Scientist: The target is a CdiI immunity protein domain-containing protein from Agrobacterium: MSNTTIIERIKTTWYDFSVGELALTAFIDNYHRDVDAPEGLPYPLIVEAREIAHELQALVWAIKEDCVVDTLPAFRSLTAWIAKVQALRN

The starting nanobody, numbered sequentially along its chain, is: QVQLQESGGGLVQAGGSLRLSCAASERTLSRYVVGWFRQGPGKEREFAAAINWSLGSTYYADSVKGRFTISRDNDKNTVYLQMNSLKPDDTAVYYCAAVSLLKVTGITDPSKYSYWGQGTQVTVSS

Colleague: All the structures and changes in binding discussed here are predicted, not measured.

Scientist: The first variant carries Leu101Tyr and Ile107Pro in the binder's CDR3. What happens?

Colleague: The starting nanobody has no reliably modelled position on the target, so neither old residue has contacts to describe. The variant is a far better predicted binder and becomes the parent sequence. Tyr101 lies against target Phe17 and Phe75 and forms a backbone-to-backbone hydrogen bond with Leu24, while Pro107 rests on the target's loop at Gly20 and Glu21. Aromatic packing and a stiffer CDR3 may both contribute.

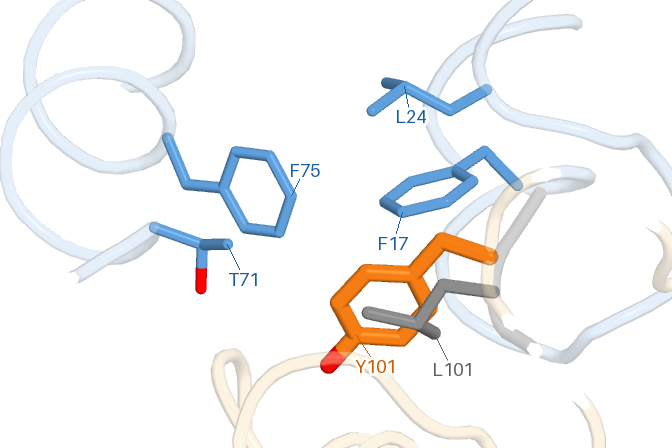
Leu101Tyr is shown near Phe17, Leu24 and Phe75, with the old side chain gray, the new one orange and target residues blue. The close-ups each come from a single predicted structure, whose polar contacts are dashed; some don't hold up in repeat predictions, and the text doesn't count them.

Scientist: Next come Leu55Trp in CDR2 and Lys103Arg in CDR3. Leu55 touches target Trp14, Phe17, Ser18 and Phe75, while Lys103 grazes Ala23.

Colleague: This is a poorer predicted binder, so the parent sequence stays. Trp55 keeps target Trp14 and Phe75 but trades Phe17 and Ser18 for Leu72 and Thr79. Arg103 makes no lasting contact, and binder Arg31 gains packing against target Asp66. These contacts don't reveal which mutation is costly.

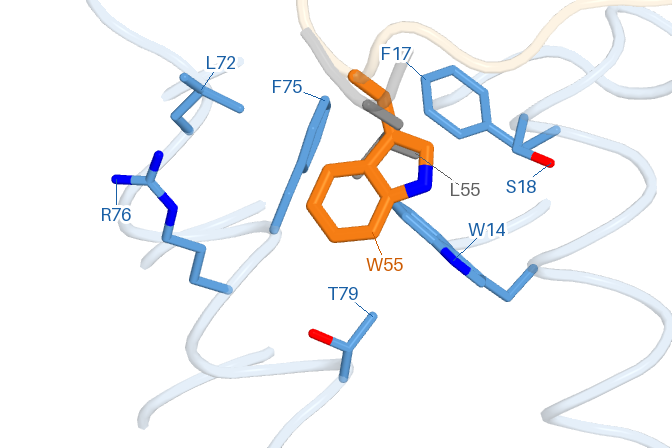
Leu55Trp is shown with target Trp14, Phe17, Leu72, Phe75 and Thr79.

Scientist: What about Asn52Ala with Pro107Tyr? Asn52, in CDR2, touches target Ser18 and hydrogen-bonds to its backbone, and Pro107 sits on Gly20 and Glu21.

Colleague: The pair gives a far poorer predicted binder, which cannot be placed reliably. Alanine has no side-chain group to make that hydrogen bond, and tyrosine replaces proline's compact, rigid ring with something bulkier. Either could matter.

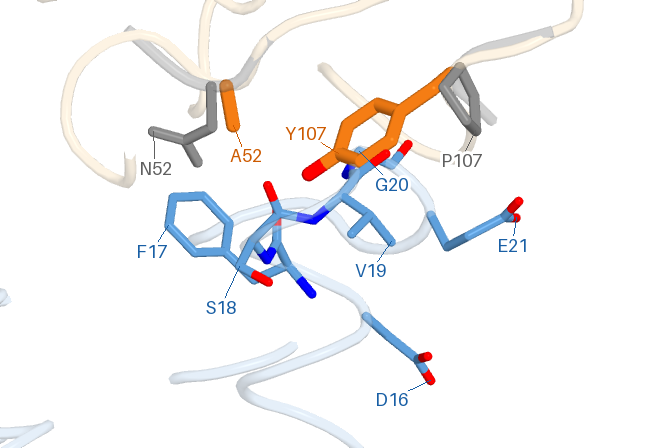
Pro107Tyr and Asn52Ala are overlaid on the parent pose near target Ser18, Gly20 and Glu21.

Scientist: And Ser100Asp with Leu102Tyr, both in CDR3? Ser100 brushes target Ile63, and Leu102 nestles against the helix bearing Val60, Ile63 and Lys64.

Colleague: That is a far poorer predicted binder. It docks differently, with Tyr102 on target Glu51 and His54 and Asp100 making no consistent contact. The original site may lack room for the ring, or may disfavor a charge near Ile63.

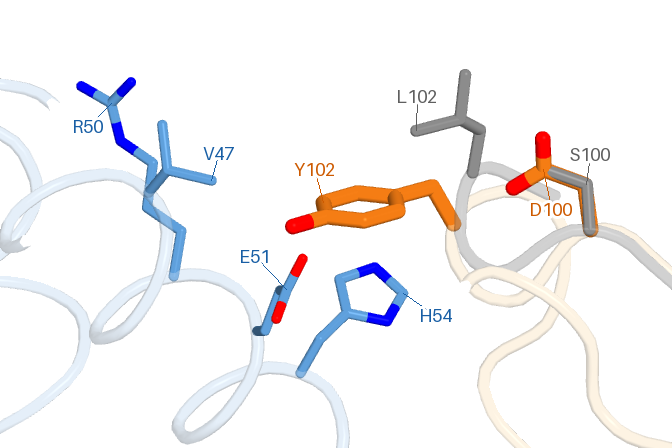
Leu102Tyr and Ser100Asp are shown near target Glu51 and His54, with the parent overlaid on the variant's pose.

Scientist: How do Ser57Phe and Ser100Thr fare? Ser57, in CDR2, meets target Ser18, and Ser100 has its light contact with Ile63.

Colleague: They make a far poorer predicted binder, with no dependable docking. Both add bulk in place of a small serine, so crowding is plausible, though there are no new contacts to confirm it.

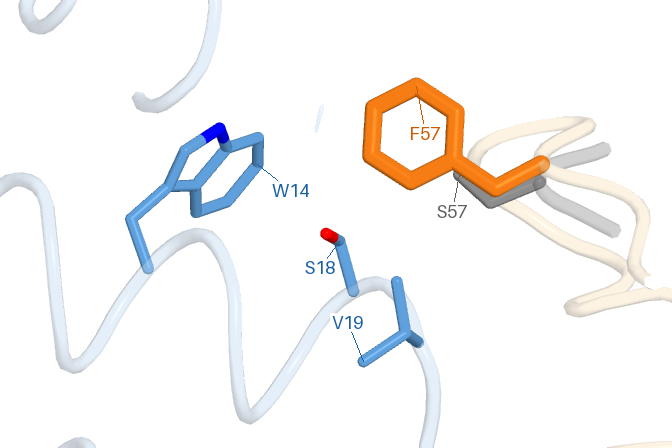
Ser57Phe is shown beside target Trp14, Ser18 and Val19.

Scientist: Now take Arg31Gln and Tyr101Met. Arg31, in CDR1, touches target Ile63, forms a salt bridge with Asp66 and hydrogen-bonds to the Cys67 backbone. Tyr101 contacts Phe17, Phe75 and the Leu24 backbone.

Colleague: The result is a poorer predicted binder. Gln31 keeps the Ile63 and Cys67 contacts but, being neutral, loses the salt bridge. Met101 retains the backbone bond and lies against target Phe17 and Leu24, but no longer Phe75. A flexible chain may be an incomplete substitute for a ring that meets both phenylalanines.

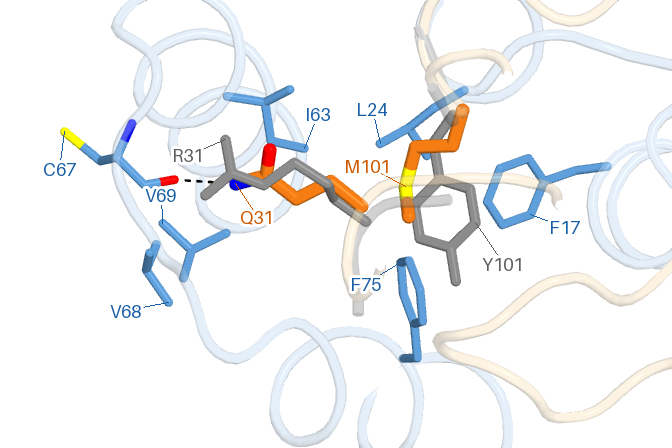
Tyr101Met and Arg31Gln are shown with target Phe17, Leu24, Ile63, Cys67 and Phe75.

Scientist: What of Leu102Asn with Gly106Tyr? Leu102 covers target Val60, Ile63 and Lys64, and Gly106, also in CDR3, shares a backbone hydrogen bond with Gly20.

Colleague: This variant is a far poorer predicted binder, and its position is uncertain. Asparagine brings a polar amide to a greasy patch, while replacing glycine may prevent the backbone shape that bond needs.

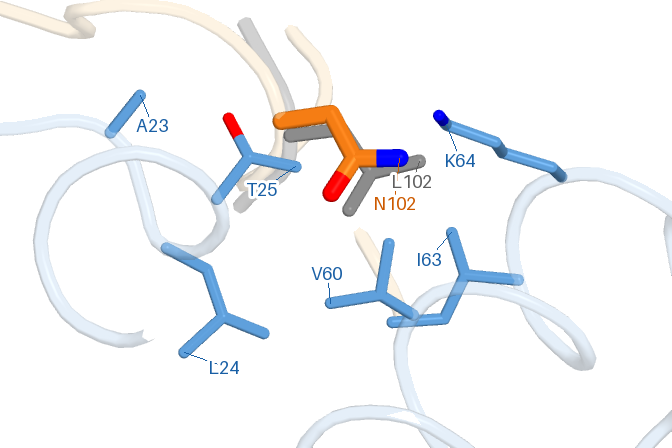
Leu102Asn is shown among target Thr25, Val60, Ile63 and Lys64.

Scientist: Then Tyr101Asp and Thr105Val? Tyr101 sits against the target's two phenylalanines, and Thr105, in CDR3, only skims Gly20 and Glu21.

Colleague: Together they yield a far poorer predicted binder without a settled pose. Burying a carboxylate against phenylalanines would cost it its surrounding water, which seems the likelier problem, although the lost threonine hydroxyl could contribute.

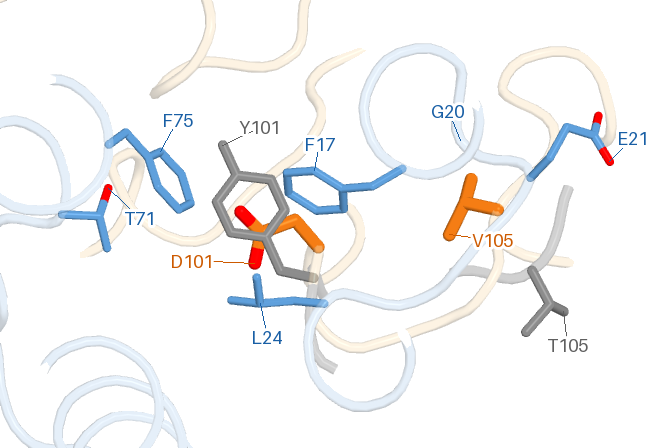
Tyr101Asp and Thr105Val are shown near target Phe17, Gly20, Glu21 and Phe75.

Scientist: In CDR2, how about Ser57Tyr and Tyr59Trp? Ser57 touches target Ser18, while Tyr59 has no persistent contact.

Colleague: It is a far poorer predicted binder. Tyr57 reaches target Tyr15, Ser18 and Val19, and Trp59 meets Ser18 and Val19, but CDR3's contacts shift. Binder Val104 swaps target Gly20 for Leu22 and loses its backbone bond to Ala23. Pro107 leaves Glu21, though Thr105 gains a backbone bond to Gly20. The larger rings may be gaining their contacts at the expense of CDR3's fit.

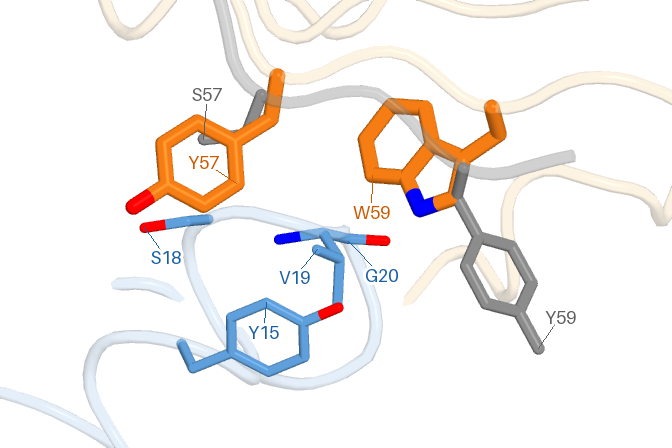
Ser57Tyr and Tyr59Trp are shown with target Tyr15, Ser18, Val19 and Gly20.

Scientist: Leu55Trp appears again, now with its CDR2 neighbor Trp53Phe. Trp53 has no regular contact, and Leu55 touches target Trp14, Phe17, Ser18 and Phe75.

Colleague: Here we have a far better predicted binder, and both mutations enter the parent sequence. Trp55 spans two target helices, meeting Trp14 on one and Leu72, Phe75, Arg76 and Thr79 on the other, a broad surface suited to its large ring. Phe53 makes no regular contact either, and binder Ser54 loses its packing against Phe75. Since Leu55Trp fared worse alongside Lys103Arg, context matters: perhaps the smaller Phe53 lets CDR2 settle, or Arg103 masked a benefit.

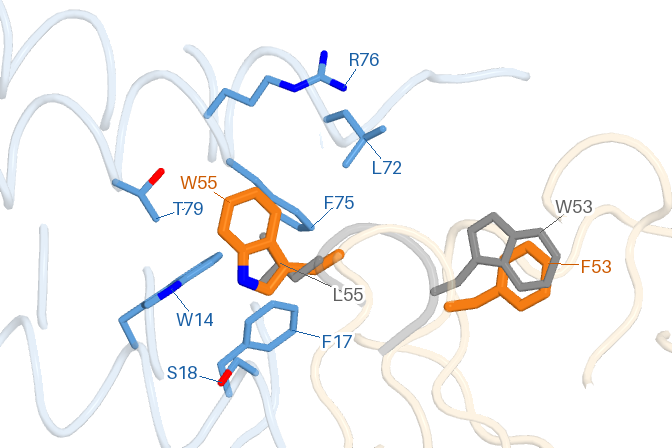
Leu55Trp and Trp53Phe are shown near target Trp14, Leu72, Phe75, Arg76 and Thr79.

Scientist: On that background, what do Arg31Asp and Leu102Pro do? Arg31 engages target Ile63, Asp66 and Cys67, and Leu102 contacts Val60, Ile63 and Lys64.

Colleague: They produce a far poorer predicted binder with no trustworthy placement. Asp31 may be repelled by target Asp66, and proline could bend CDR3 while giving up leucine's hydrophobic reach.

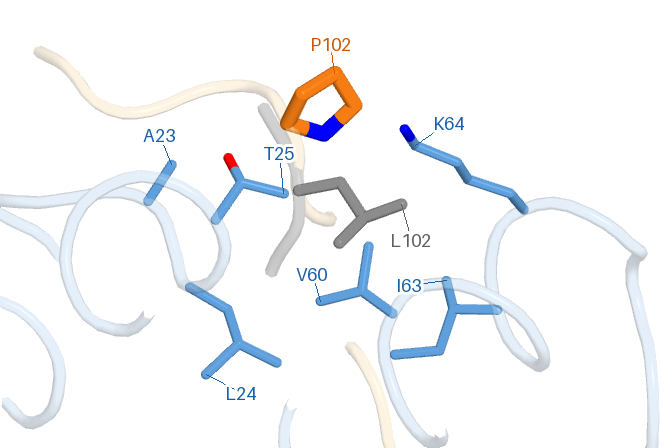
Leu102Pro is overlaid on the parent pose near target Val60, Ile63 and Lys64.

Scientist: And Arg27Asp with Tyr101Arg? Arg27, in CDR1, forms a salt bridge with target Asp66, and Tyr101 contacts Phe17, Phe75 and the Leu24 backbone.

Colleague: A far poorer predicted binder results, again without a clear pose. The first mutation turns an attraction into a probable repulsion, and the second brings a charge to a hydrophobic site. Their effects can't be separated.

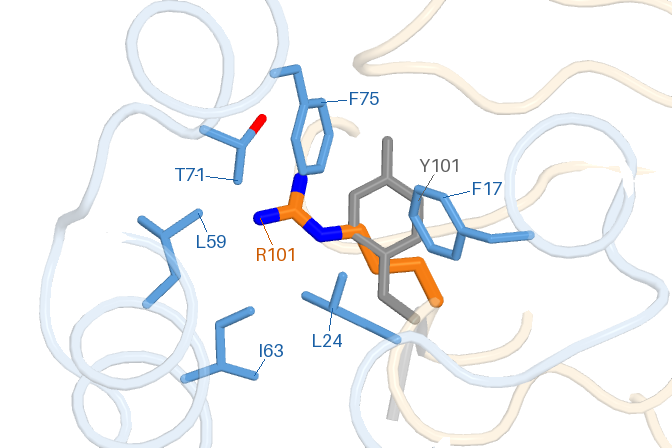
Tyr101Arg is overlaid on the parent pose near target Phe17, Leu24 and Phe75.

Scientist: Next are Arg31Thr and Val104Ala. Arg31 has its contacts with target Ile63, Asp66 and Cys67. Val104, in CDR3, touches Gly20 and bonds backbone to backbone with Ala23.

Colleague: This is a better predicted binder, and it takes over as the parent sequence. Thr31 keeps only target Ile63, so the salt bridge from this position is dispensable here. Ala104 preserves both of valine's contacts, and binder Thr105 gains a backbone bond to Gly20. A smaller side chain may let CDR3 lie closer to the target's loop, though neither mutation is tried alone.

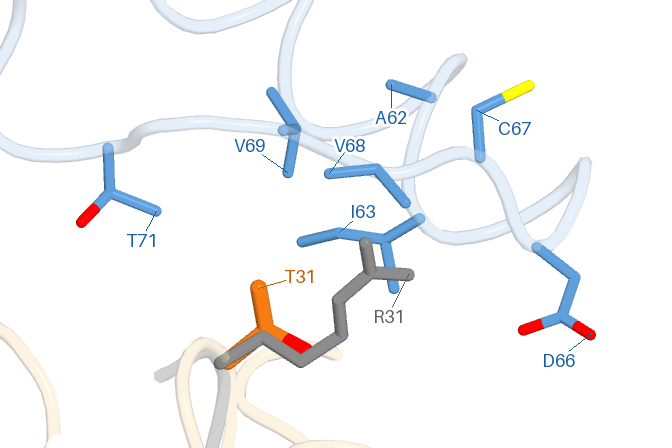
Arg31Thr is shown with target Ile63, Asp66 and Cys67.

Scientist: What happens with Tyr59Phe and Tyr101Asn? Tyr59 now rests on target Val19, and Tyr101 on Phe17 and Phe75.

Colleague: The variant is a far poorer predicted binder and finds no convincing pose. Phe59 lacks only a hydroxyl, whereas Asn101 replaces a whole ring with a small polar group, so I suspect the latter more.

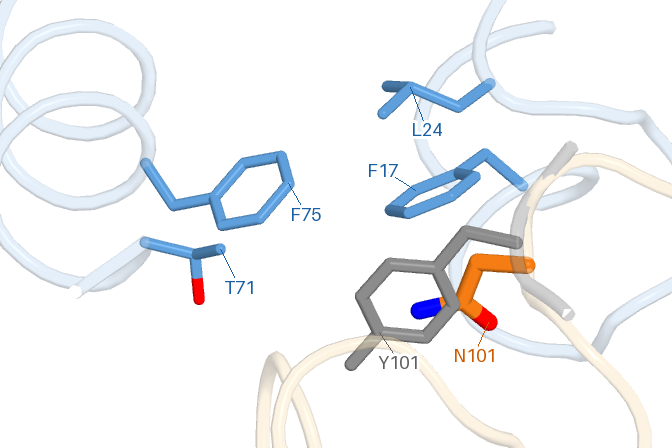
Tyr101Asn is shown near target Phe17, Leu24, Thr71 and Phe75.

Scientist: How about Tyr101Val with Leu102Asn? The old pair covers target Phe17 and Phe75, and Val60, Ile63 and Lys64, respectively.

Colleague: That makes a far poorer predicted binder. Val101 keeps target Phe17 and the Leu24 bond but misses Phe75. Asn102 still touches Val60 and Ile63, loses Lys64, and hydrogen-bonds to Thr25 and the Val60 backbone. In CDR2, binder Asn52 gains a bond to the Phe17 backbone, and Ser54 rearranges against Thr71. The added hydrogen bonds apparently don't repay the lost hydrophobic packing.

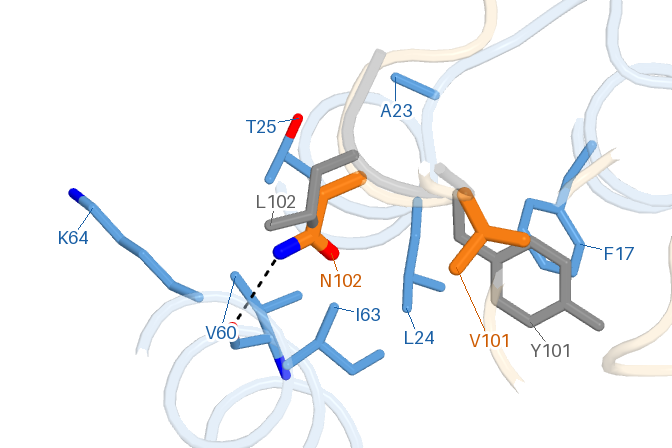
Leu102Asn and Tyr101Val are shown with target Phe17, Leu24, Thr25, Val60 and Ile63.

Scientist: And Tyr101Asp with Leu102Thr, replacing the same contacts with the target's phenylalanines and its Val60 to Lys64 stretch?

Colleague: This too is a far poorer predicted binder, with no reliable docking. Both side chains become shorter and more polar, which probably suits these greasy surfaces badly.

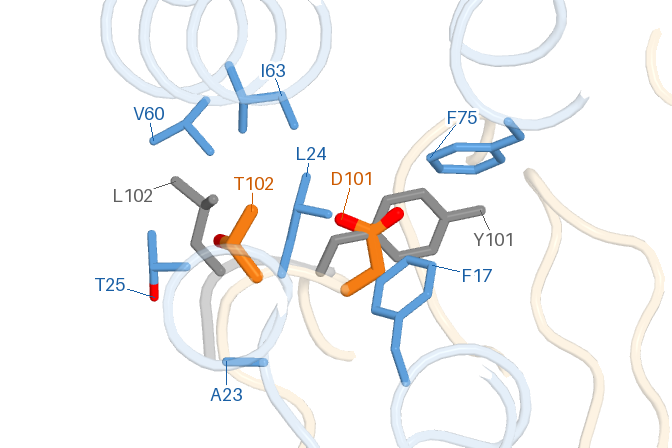
Leu102Thr and Tyr101Asp are overlaid on the parent pose near target Phe17, Val60, Ile63 and Phe75.

Scientist: In CDR2 there are Ser54Ile and Tyr59Ile. Ser54 hydrogen-bonds to target Thr71, and Tyr59 touches Val19.

Colleague: They give a far poorer predicted binder. Ile54 cannot make serine's bond and leans on target Phe75 instead, while Ile59 keeps Val19. Binder Leu102 gains target Leu24, but Trp55 loses Leu72 and Thr79, and Ser57 loses Ser18. The branched side chains may push CDR2 out of position.

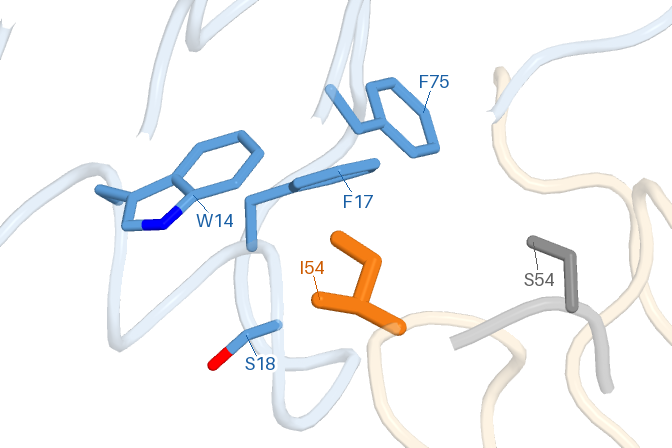
Ser54Ile is shown near target Trp14, Phe17, Ser18 and Phe75, with the parent overlaid on the variant's pose.

Scientist: What about Asn52Asp and Thr105Ile? Asn52 hydrogen-bonds to the target's Ser18 backbone, and Thr105 bonds backbone to backbone with Gly20.

Colleague: The outcome is a far poorer predicted binder. Both bonds disappear, leaving Asp52 just grazing target Ser18, and Ile105 grazing Gly20 and Glu21. Binder Trp55 gains Ser18 but loses Leu72 and Thr79, Ser57 loses Ser18, and Tyr59 gains a bond to the Val19 backbone. Unlike asparagine, charged aspartate cannot donate a side-chain hydrogen bond, which may loosen CDR2, and isoleucine may disturb CDR3.

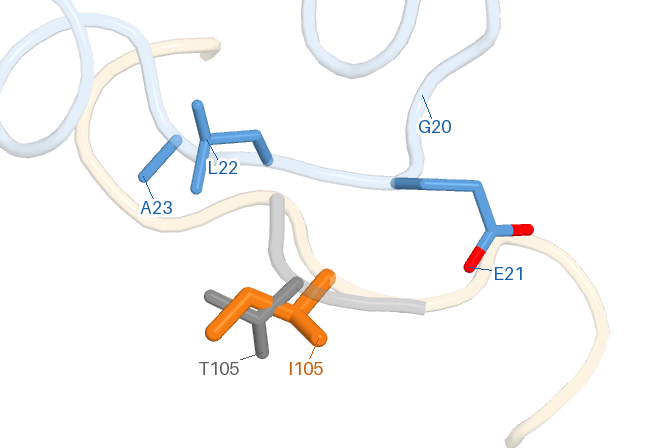
Thr105Ile is shown beside target Gly20, Glu21, Leu22 and Ala23.

Scientist: And Trp55Val with Tyr101Leu? Trp55 contacts target Trp14, Leu72, Phe75 and Thr79, while Tyr101 contacts Phe17, Phe75 and the Leu24 backbone.

Colleague: This is a far poorer predicted binder. Val55 touches target Trp14, Ser18 and Phe75 but falls short of Leu72 and Thr79. Leu101 keeps Phe17 and the backbone bond but misses Phe75. Both remain hydrophobic, which suggests that size and shape matter as well.

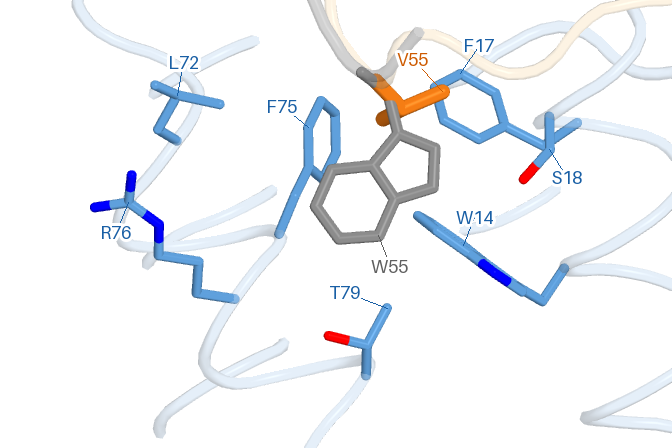
Trp55Val is shown with target Trp14, Ser18, Leu72, Phe75 and Thr79.

Scientist: Which sequence comes out best overall?

Colleague: The one carrying Arg31Thr, Trp53Phe, Leu55Trp, Leu101Tyr, Val104Ala and Ile107Pro. It is a far better predicted binder than the start, with a confidently modelled interface: QVQLQESGGGLVQAGGSLRLSCAASERTLSTYVVGWFRQGPGKEREFAAAINFSWGSTYYADSVKGRFTISRDNDKNTVYLQMNSLKPDDTAVYYCAAVSYLKATGPTDPSKYSYWGQGTQVTVSS

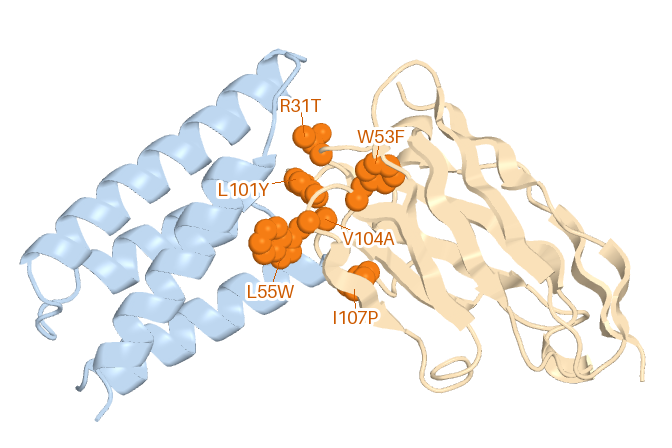
The final complex shows the target in pale blue and the binder in pale orange, with side chains that differ from the start as orange spheres.

Scientist: So what does this target want from a binder?

Colleague: Mutations come in pairs, so individual preferences are inferred, but the predictions favor three hydrophobic anchors. Binder Tyr101 puts an aromatic ring against target Phe17 and Phe75, and Leu102 supplies a medium aliphatic chain for Val60, Ile63 and Lys64. Trp55, accompanied by Phe53, spreads a broad ring over target Trp14, Leu72, Phe75 and Thr79.

Around these anchors, they favor compact residues. Binder Ala104, Thr105, Gly106 and Pro107 follow the target's Gly20 to Ala23 loop, largely through backbone hydrogen bonds. Asn52 and Ser54 offer small, neutral hydrogen-bonding groups to target Ser18 and Thr71, while Ser57 and Tyr59 rest on Ser18 and Val19. In CDR1, Arg27 pairs with target Asp66, and a short Thr31 suffices against Ile63.

The predictions argue against smaller, more polar or charged replacements at binder positions 101 and 102, tyrosine at 102, added bulk at 54, 57 or 105 to 107, and acidic residues facing target Asp66. New contacts that cost the anchors or the loop their fit are not expected to help.